User: The target is a lipocalin-like domain-containing protein from Segatella copri.

Target sequence: MKTNIVGTWELTHIKGWYWADDEDESHITVDKSPESDDKFRFSLNANGGCIWYDYDAGTWKSYSGITKYELNANILIIKDSYSSGDETDWQTCKRFKIVSIKGNTMICTVCLMDEGDTERLHLRKDKY

Starting nanobody, numbered sequentially: EVQLVESGGGLVQAGGSLRLSCVASGIIFSFWAMAWYRQPPGNERDWVATIISRRTKYADSVKGRFTVSRDNAKNTLYLQMNSLEPEDTATYYCWDPDADIWGQGTLVTVSS

Computed backbone of the complex, before any changes:
Amino acid sequence: MKTNIVGTWELTHIKGWYWADDEDESHITVDKSPESDDKFRFSLNANGGCIWYDYDAGTWKSYSGITKYELNANILIIKDSYSSGDETDWQTCKRFKIVSIKGNTMICTVCLMDEGDTERLHLRKDKY
Amino acid sequence: EVQLVESGGGLVQAGGSLRLSCVASGIIFSFWAMAWYRQPPGNERDWVATIISRRTKYADSVKGRFTVSRDNAKNTLYLQMNSLEPEDTATYYCWDPDADIWGQGTLVTVSS
Repeated sequence: MKTNIVGTWELTHIKGWYWADDEDESHITVDKSPESDDKFRFSLNANGGCIWYDYDAGTWKSYSGITKYELNANILIIKDSYSSGDETDWQTCKRFKIVSIKGNTMICTVCLMDEGDTERLHLRKDKY
Repeated sequence: EVQLVESGGGLVQAGGSLRLSCVASGIIFSFWAMAWYRQPPGNERDWVATIISRRTKYADSVKGRFTVSRDNAKNTLYLQMNSLEPEDTATYYCWDPDADIWGQGTLVTVSS
């Protein structure tokens, strides 16, 4: 799990399913590339630093705040810094459950508050 | 840091409709998981609805009347409230479960 996490990862595909509604046993299958407003990237550095990127109006834009990541078992946690009085503190911003990392492909899900996985996010590592 | 700002509350007659907005800022809002809660006067916060990715869940008391949606391009979560009843009177909050942060709330008052 820890090996191969360093690098820049981009969401390239969304695959899985979700329930049609609360009471229904049926589900909707998802198998698509991300829309413009779904796109994201993040860079994970060997020293625990992180850079988050959003896609805005056709351009990748890095988040300007200081960020870091932590791995807790298979949970990748992205944290943002904030000021608390005179001190710097950290806020969890994203949690990803890593399903697998094989070569340049990471498959993960968003950590759910109270339920299992619904959709799998396929991320590709940039060569650079 | 993640910050949430709700708007769209107000006074409305029973049977009416309102749409609430929650605008998120900071390092990308949790576009996969967001929730609405409400706090009736003098009571605890009650869960209203959750959206995780494309899946929505609702409290029984609002099913069929309320709809959660979001516009990821605008980092905005919506709550469309229809067929409002006096029991829906509350301060409505959005919540980001990953960051564990709340907005300031927006007051909805439903009169008879």

Reply: The structures and outcomes here are computed by a model, so they are plausible but unverified by measurement.

User: Would G26N and F31Y, both in CDR1, change how the nanobody binds?

Reply: Yes, it is predicted to bind more strongly. Phe31 rests only on the target's Phe40. In a shifted pose, Tyr31 packs against Ile14, Val110, Met113 and Leu121 and hydrogen-bonds to Glu119, while its backbone bonds to Asp38 and Lys94. A ring with a polar tip seems suited to this mixed patch. Asn26 only grazes the target, though neither mutation is tested alone. Both carry forward.

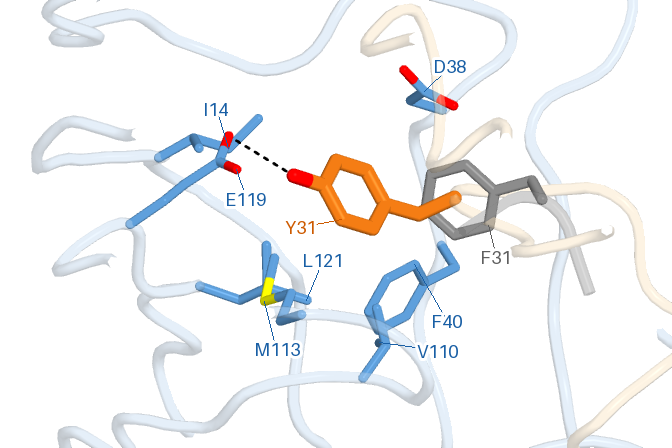
F31Y near the target's Ile14, Val110 and Glu119, with the old side chain gray, the new one orange and target residues blue. Each close-up shows one of several predicted models, with close polar atoms joined by dashes; the text goes by what most predictions agree on, which may be fewer bonds.

User: Do A35M in CDR1 and I52W in CDR2 make the association less stable?

Reply: Yes, far less stable in the prediction. Met35 reaches the target's Met113, but the binder's Trp52 loses isoleucine's contact with Leu112. The added bulk may fit poorly here. Both are dropped.

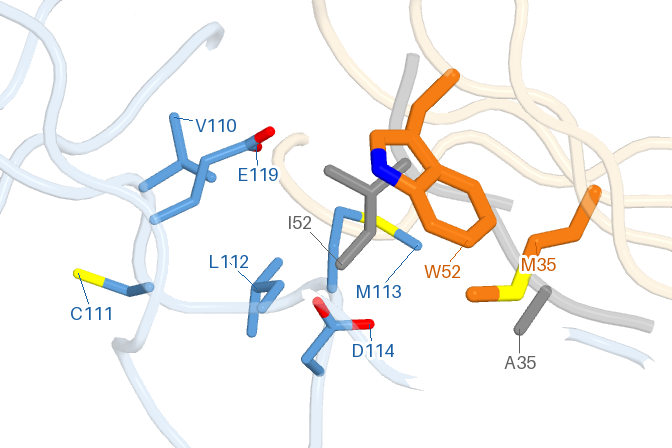
I52W and A35M beside the target's Leu112 and Met113.

User: If we introduce Y31V with R55K in CDR2, should we expect improvement?

Reply: No, expect a steep decline. Valine is much shorter than tyrosine, and lysine replaces an arginine paired with the target's Asp117 and Glu119. The model finds no reliable pose, so the new contacts are unknown.

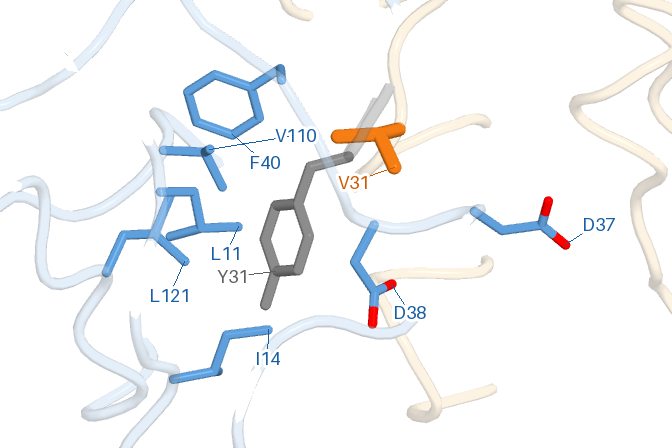
Y31V near the target's Ile14, Phe40 and Leu121.

User: Would Y31M and W32Q bind differently from the best design so far?

Reply: Yes, much more weakly, the model suggests. Gln32 gains a hydrogen bond to the target's Lys94, but Met31 loses Ile14, Val110, Met113 and tyrosine's hydrogen bonds. A flexible chain probably cannot replace the broad ring.

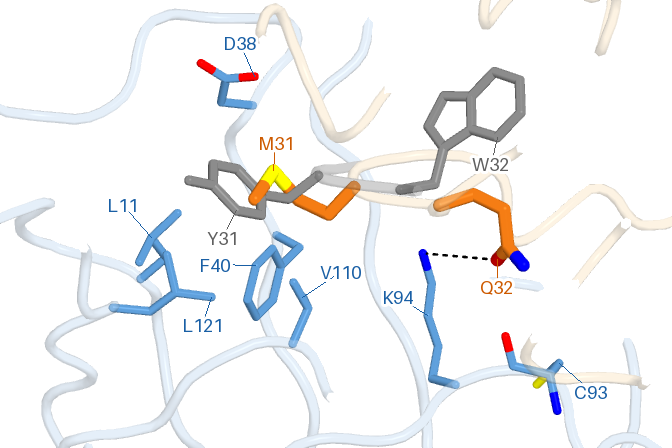
Y31M and W32Q near the target's Phe40, Lys94 and Leu121.

User: Do F29W and A33S, in CDR1, destabilize the complex?

Reply: No, it is predicted to become more stable. Ser33 keeps alanine's packing on the target's Cys111 and Leu112, and adds a hydrogen bond to the Cys111 backbone. That is a plausible cause, although Trp29, which like phenylalanine makes no lasting contact, could act indirectly. Both join the best design so far.

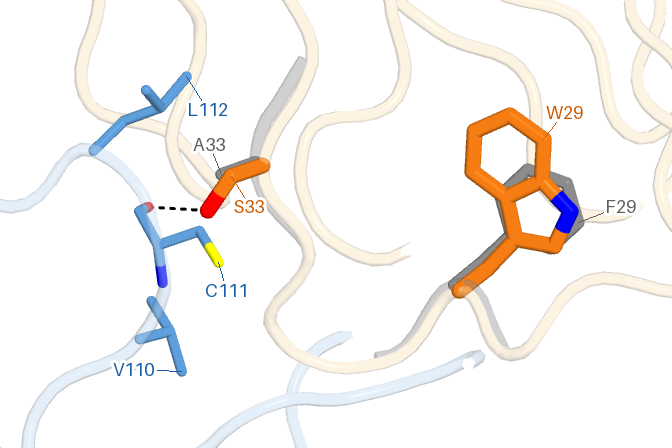
A33S and F29W, with the target's Val110, Cys111 and Leu112.

User: Should we expect W32S, with A99G in CDR3, to improve the binder?

Reply: No, expect a decline. Position 32 only brushes the target's Lys94 either way, while Gly99 gives up alanine's packing on Gln91. Losing that methyl group may also loosen the loop. The pair is set aside.

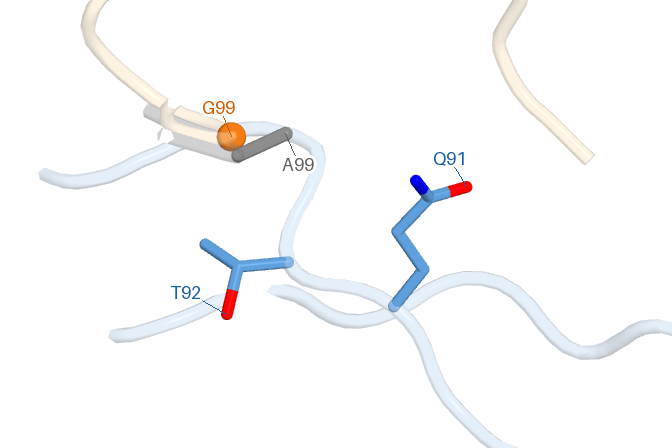
A99G beside the target's Gln91 and Thr92.

User: Would Y31F, with T50V in CDR2, affect binding?

Reply: Yes, predicted binding is far weaker. Val50 lies against the target's Leu112 as threonine does. Phe31 keeps much of tyrosine's packing but loses Val110, Met113 and the backbone bond to Lys94. The hydroxyl may help seat the ring, though both mutations remove one.

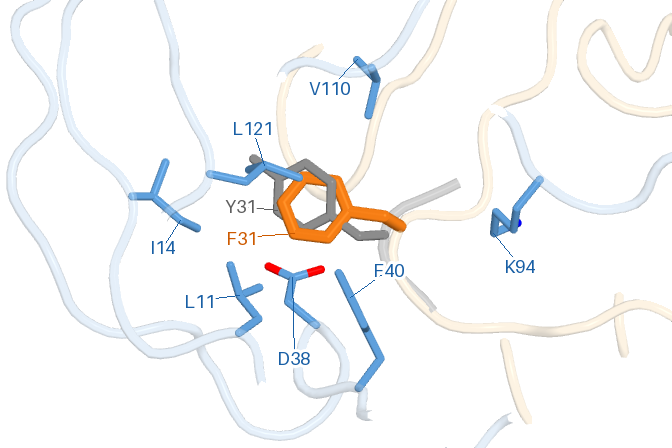
Y31F among the target's Ile14, Phe40, Lys94 and Val110.

User: Do N26G and W32S make the association less stable?

Reply: No, the computed association is more stable. Gly26 gives up a backbone bond to the target's Tyr63, and Ser32 still just brushes Lys94, so these contacts don't explain the gain. Nearby, the binder's Ile28 regains Ile66 and Lys94, and Tyr31 recovers its backbone bond to Asp38. Glycine's flexibility may let CDR1 settle. Both are kept, restoring the original Gly26.

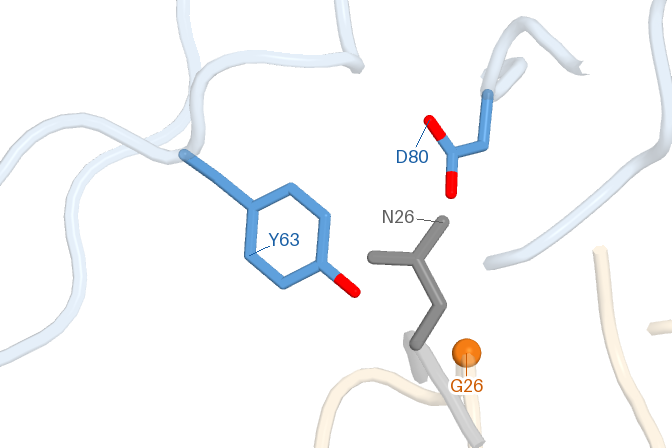
N26G near the target's Tyr63 and Asp80.

User: Should Y31N, with Y58S in CDR2, bring an improvement?

Reply: No, expect a large decline. The pose shifts, and small, polar Asn31 loses all of tyrosine's hydrophobic packing, making only a hydrogen bond to the target's Asp38 backbone. Position 58 also loses its backbone bond to Asp21.

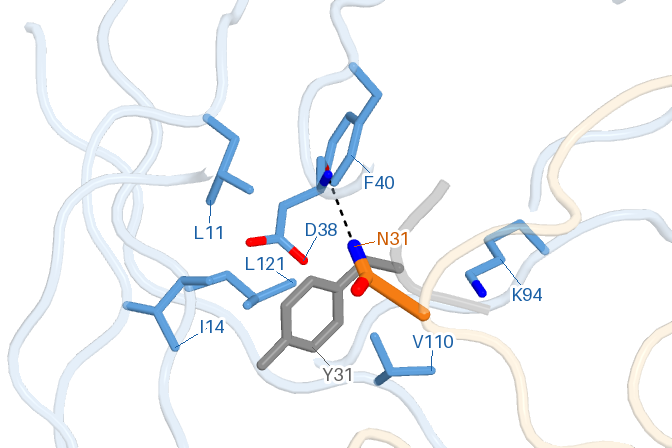
Y31N near the target's Ile14, Asp38 and Phe40.

User: Would Y31L, with P97L in CDR3, change binding?

Reply: Yes, modelled binding is much weaker. Leu31 holds no lasting contact, suggesting that hydrophobicity alone is not enough. Leu97 touches the target's Met113 but loses proline's packing on Cys111 and Leu112 and its backbone bond to Arg95.

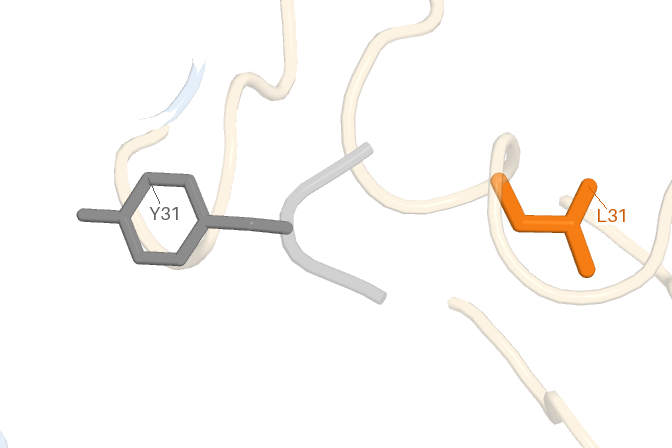
Y31L, with the old binder laid onto the new pose and no target residue close enough to draw.

User: Do I52W and, in CDR3, D98S destabilize the complex?

Reply: Yes, it is predicted to be far less stable. The binder's Trp52 trades the target's Met113 for Glu119. Ser98 keeps a backbone bond to Arg95, but loses aspartate's side-chain bond to that residue's backbone and its packing on Cys93 and Lys94. Either could be responsible.

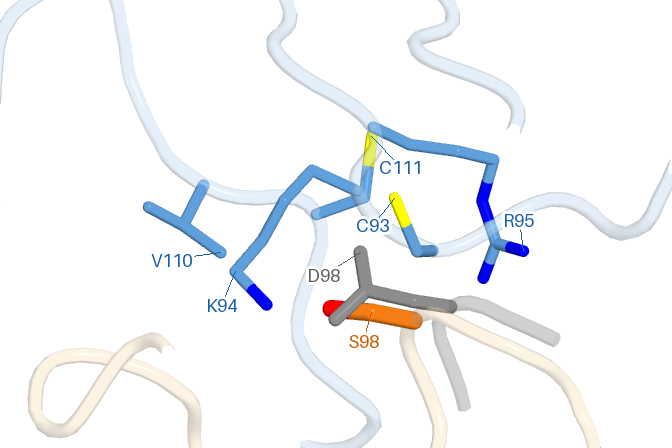
D98S beside the target's Cys93, Lys94 and Arg95.

User: If we introduce G26I and I52V, should we expect a better binder?

Reply: No, expect a much poorer one. Val52 keeps the target's Leu112 but seems too short to reach Met113. Ile26 only skims Asp80 and Cys93, and its branching may restrict a loop that glycine leaves flexible.

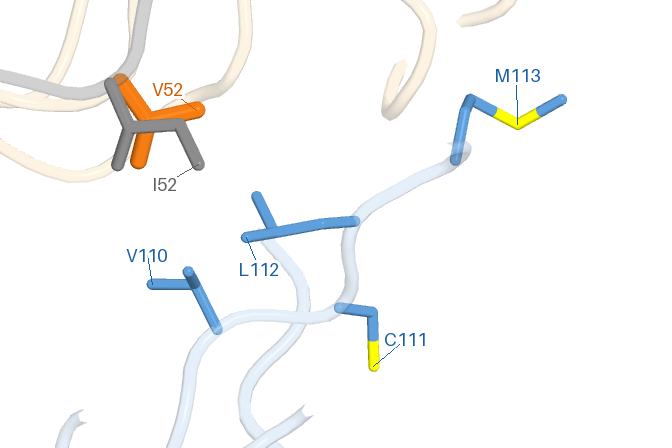
I52V beside the target's Leu112 and Met113.

User: Would S33M, with T56R in CDR2, bind any differently?

Reply: Yes, far more weakly in the prediction. Met33 packs on the target's Leu112 and Met113 but loses Cys111, having no hydroxyl to bond to its backbone. Arg56, like threonine, hardly reaches Asp21, so its charge finds no salt bridge.

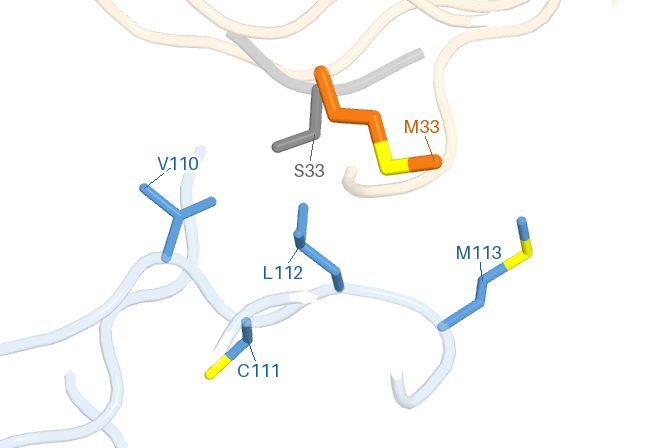
S33M beside the target's Cys111, Leu112 and Met113.

User: Do Y31F and S33A make the association less stable?

Reply: Yes, the model makes it much less stable. Phe31 again loses the target's Val110 and Met113, along with both backbone bonds, and Ala33 comes away from Cys111 and Leu112. The two hydroxyls appear to help position CDR1, though their contributions can't be separated.

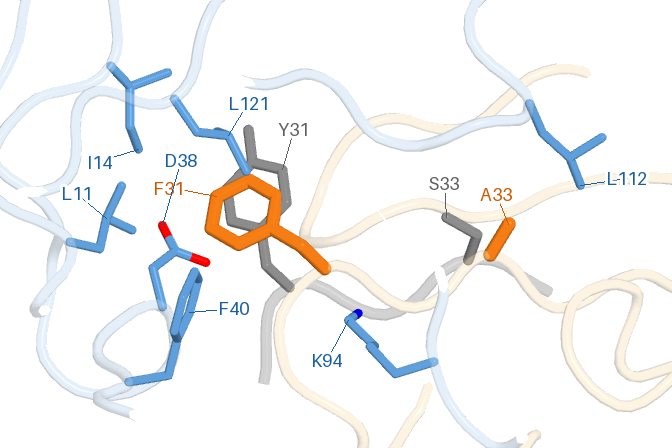
Y31F and S33A near the target's Phe40, Lys94 and Leu112.

User: Should we expect improvement from Y31M and R55K?

Reply: No, expect a sharp decline. Met31 loses the target's Leu11, Val110 and Met113 and both backbone bonds. Lys55 pairs with Asp117 but not Glu119, perhaps because its compact charged tip spans less than arginine's.

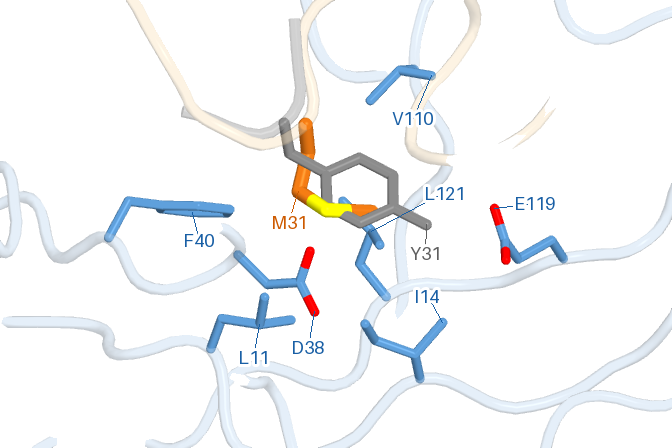
Y31M among the target's Ile14, Phe40 and Leu121.

User: Would I28N in CDR1, with R55K, alter binding?

Reply: Yes, predicted binding is far weaker, and the pose shifts. Ile28 packs on the target's Trp52, Ile66, Cys93 and Lys94, a largely nonpolar surface that probably suits asparagine poorly. Asn28 makes only a backbone bond to Lys94. Lys55 keeps Asp117 but swaps Glu119 for Asp114.

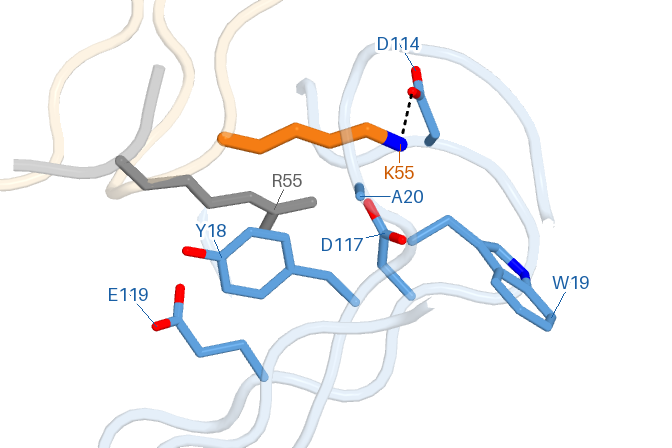
R55K near the target's Asp114, Asp117 and Glu119.

User: Do I52E and A99G destabilize the complex?

Reply: Yes, greatly, according to the model. In a shifted pose, Glu52 hydrogen-bonds to the target's backbone at Met113 and Asp114 but stops packing on Met113. Negative charge may be unwelcome beside this acidic loop. Gly99 again loses Gln91.

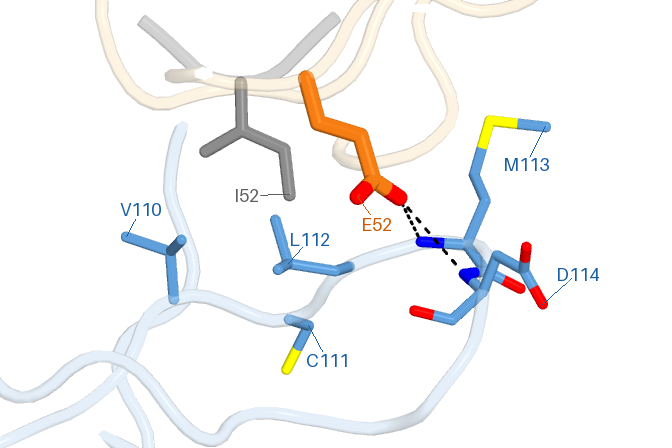
I52E beside the target's Leu112, Met113 and Asp114.

User: Which design is best overall?

Reply: The eighth candidate, which carries F29W, F31Y, W32S and A33S. It is predicted to bind far better than the starting nanobody, with a confidently modelled interface.

Final sequence: EVQLVESGGGLVQAGGSLRLSCVASGIIWSYSSMAWYRQPPGNERDWVATIISRRTKYADSVKGRFTVSRDNAKNTLYLQMNSLEPEDTATYYCWDPDADIWGQGTLVTVSS

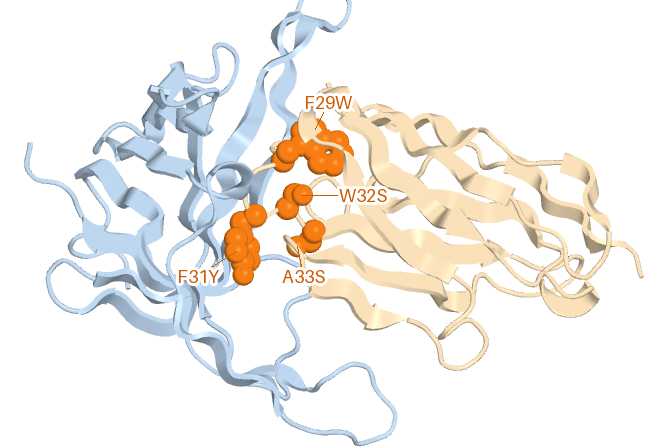
The final complex, with the target pale blue, the binder pale orange and side chains that differ from the start as orange spheres.

User: What does this target want from a binder?

Reply: The predictions favor a CDR1 anchored by Tyr31, whose ring covers the target's hydrophobic patch around Ile14, Phe40, Val110 and Leu121. They also favor nonpolar Ile28 against Trp52 and Ile66, a small hydroxyl-bearing residue at binder position 33 for the Cys111 backbone, and flexible glycine at 26.

In CDR2, medium-sized, hydrophobic Ile52 suits the target's Leu112 and Met113, while the binder's Arg54 and Arg55 meet acidic Asp37, Asp38, Asp117 and Glu119. In CDR3, Pro97 and Asp98 bond to the target's Arg95, and Ala99 rests on Gln91.

The predictions argue against replacing Tyr31, even with phenylalanine, and against a larger, smaller or acidic residue at 52, bulk at 33, lysine at 55 or glycine at 99. Every candidate changes two positions, so these preferences are inferences, firmest where they recur, at 31 and 52.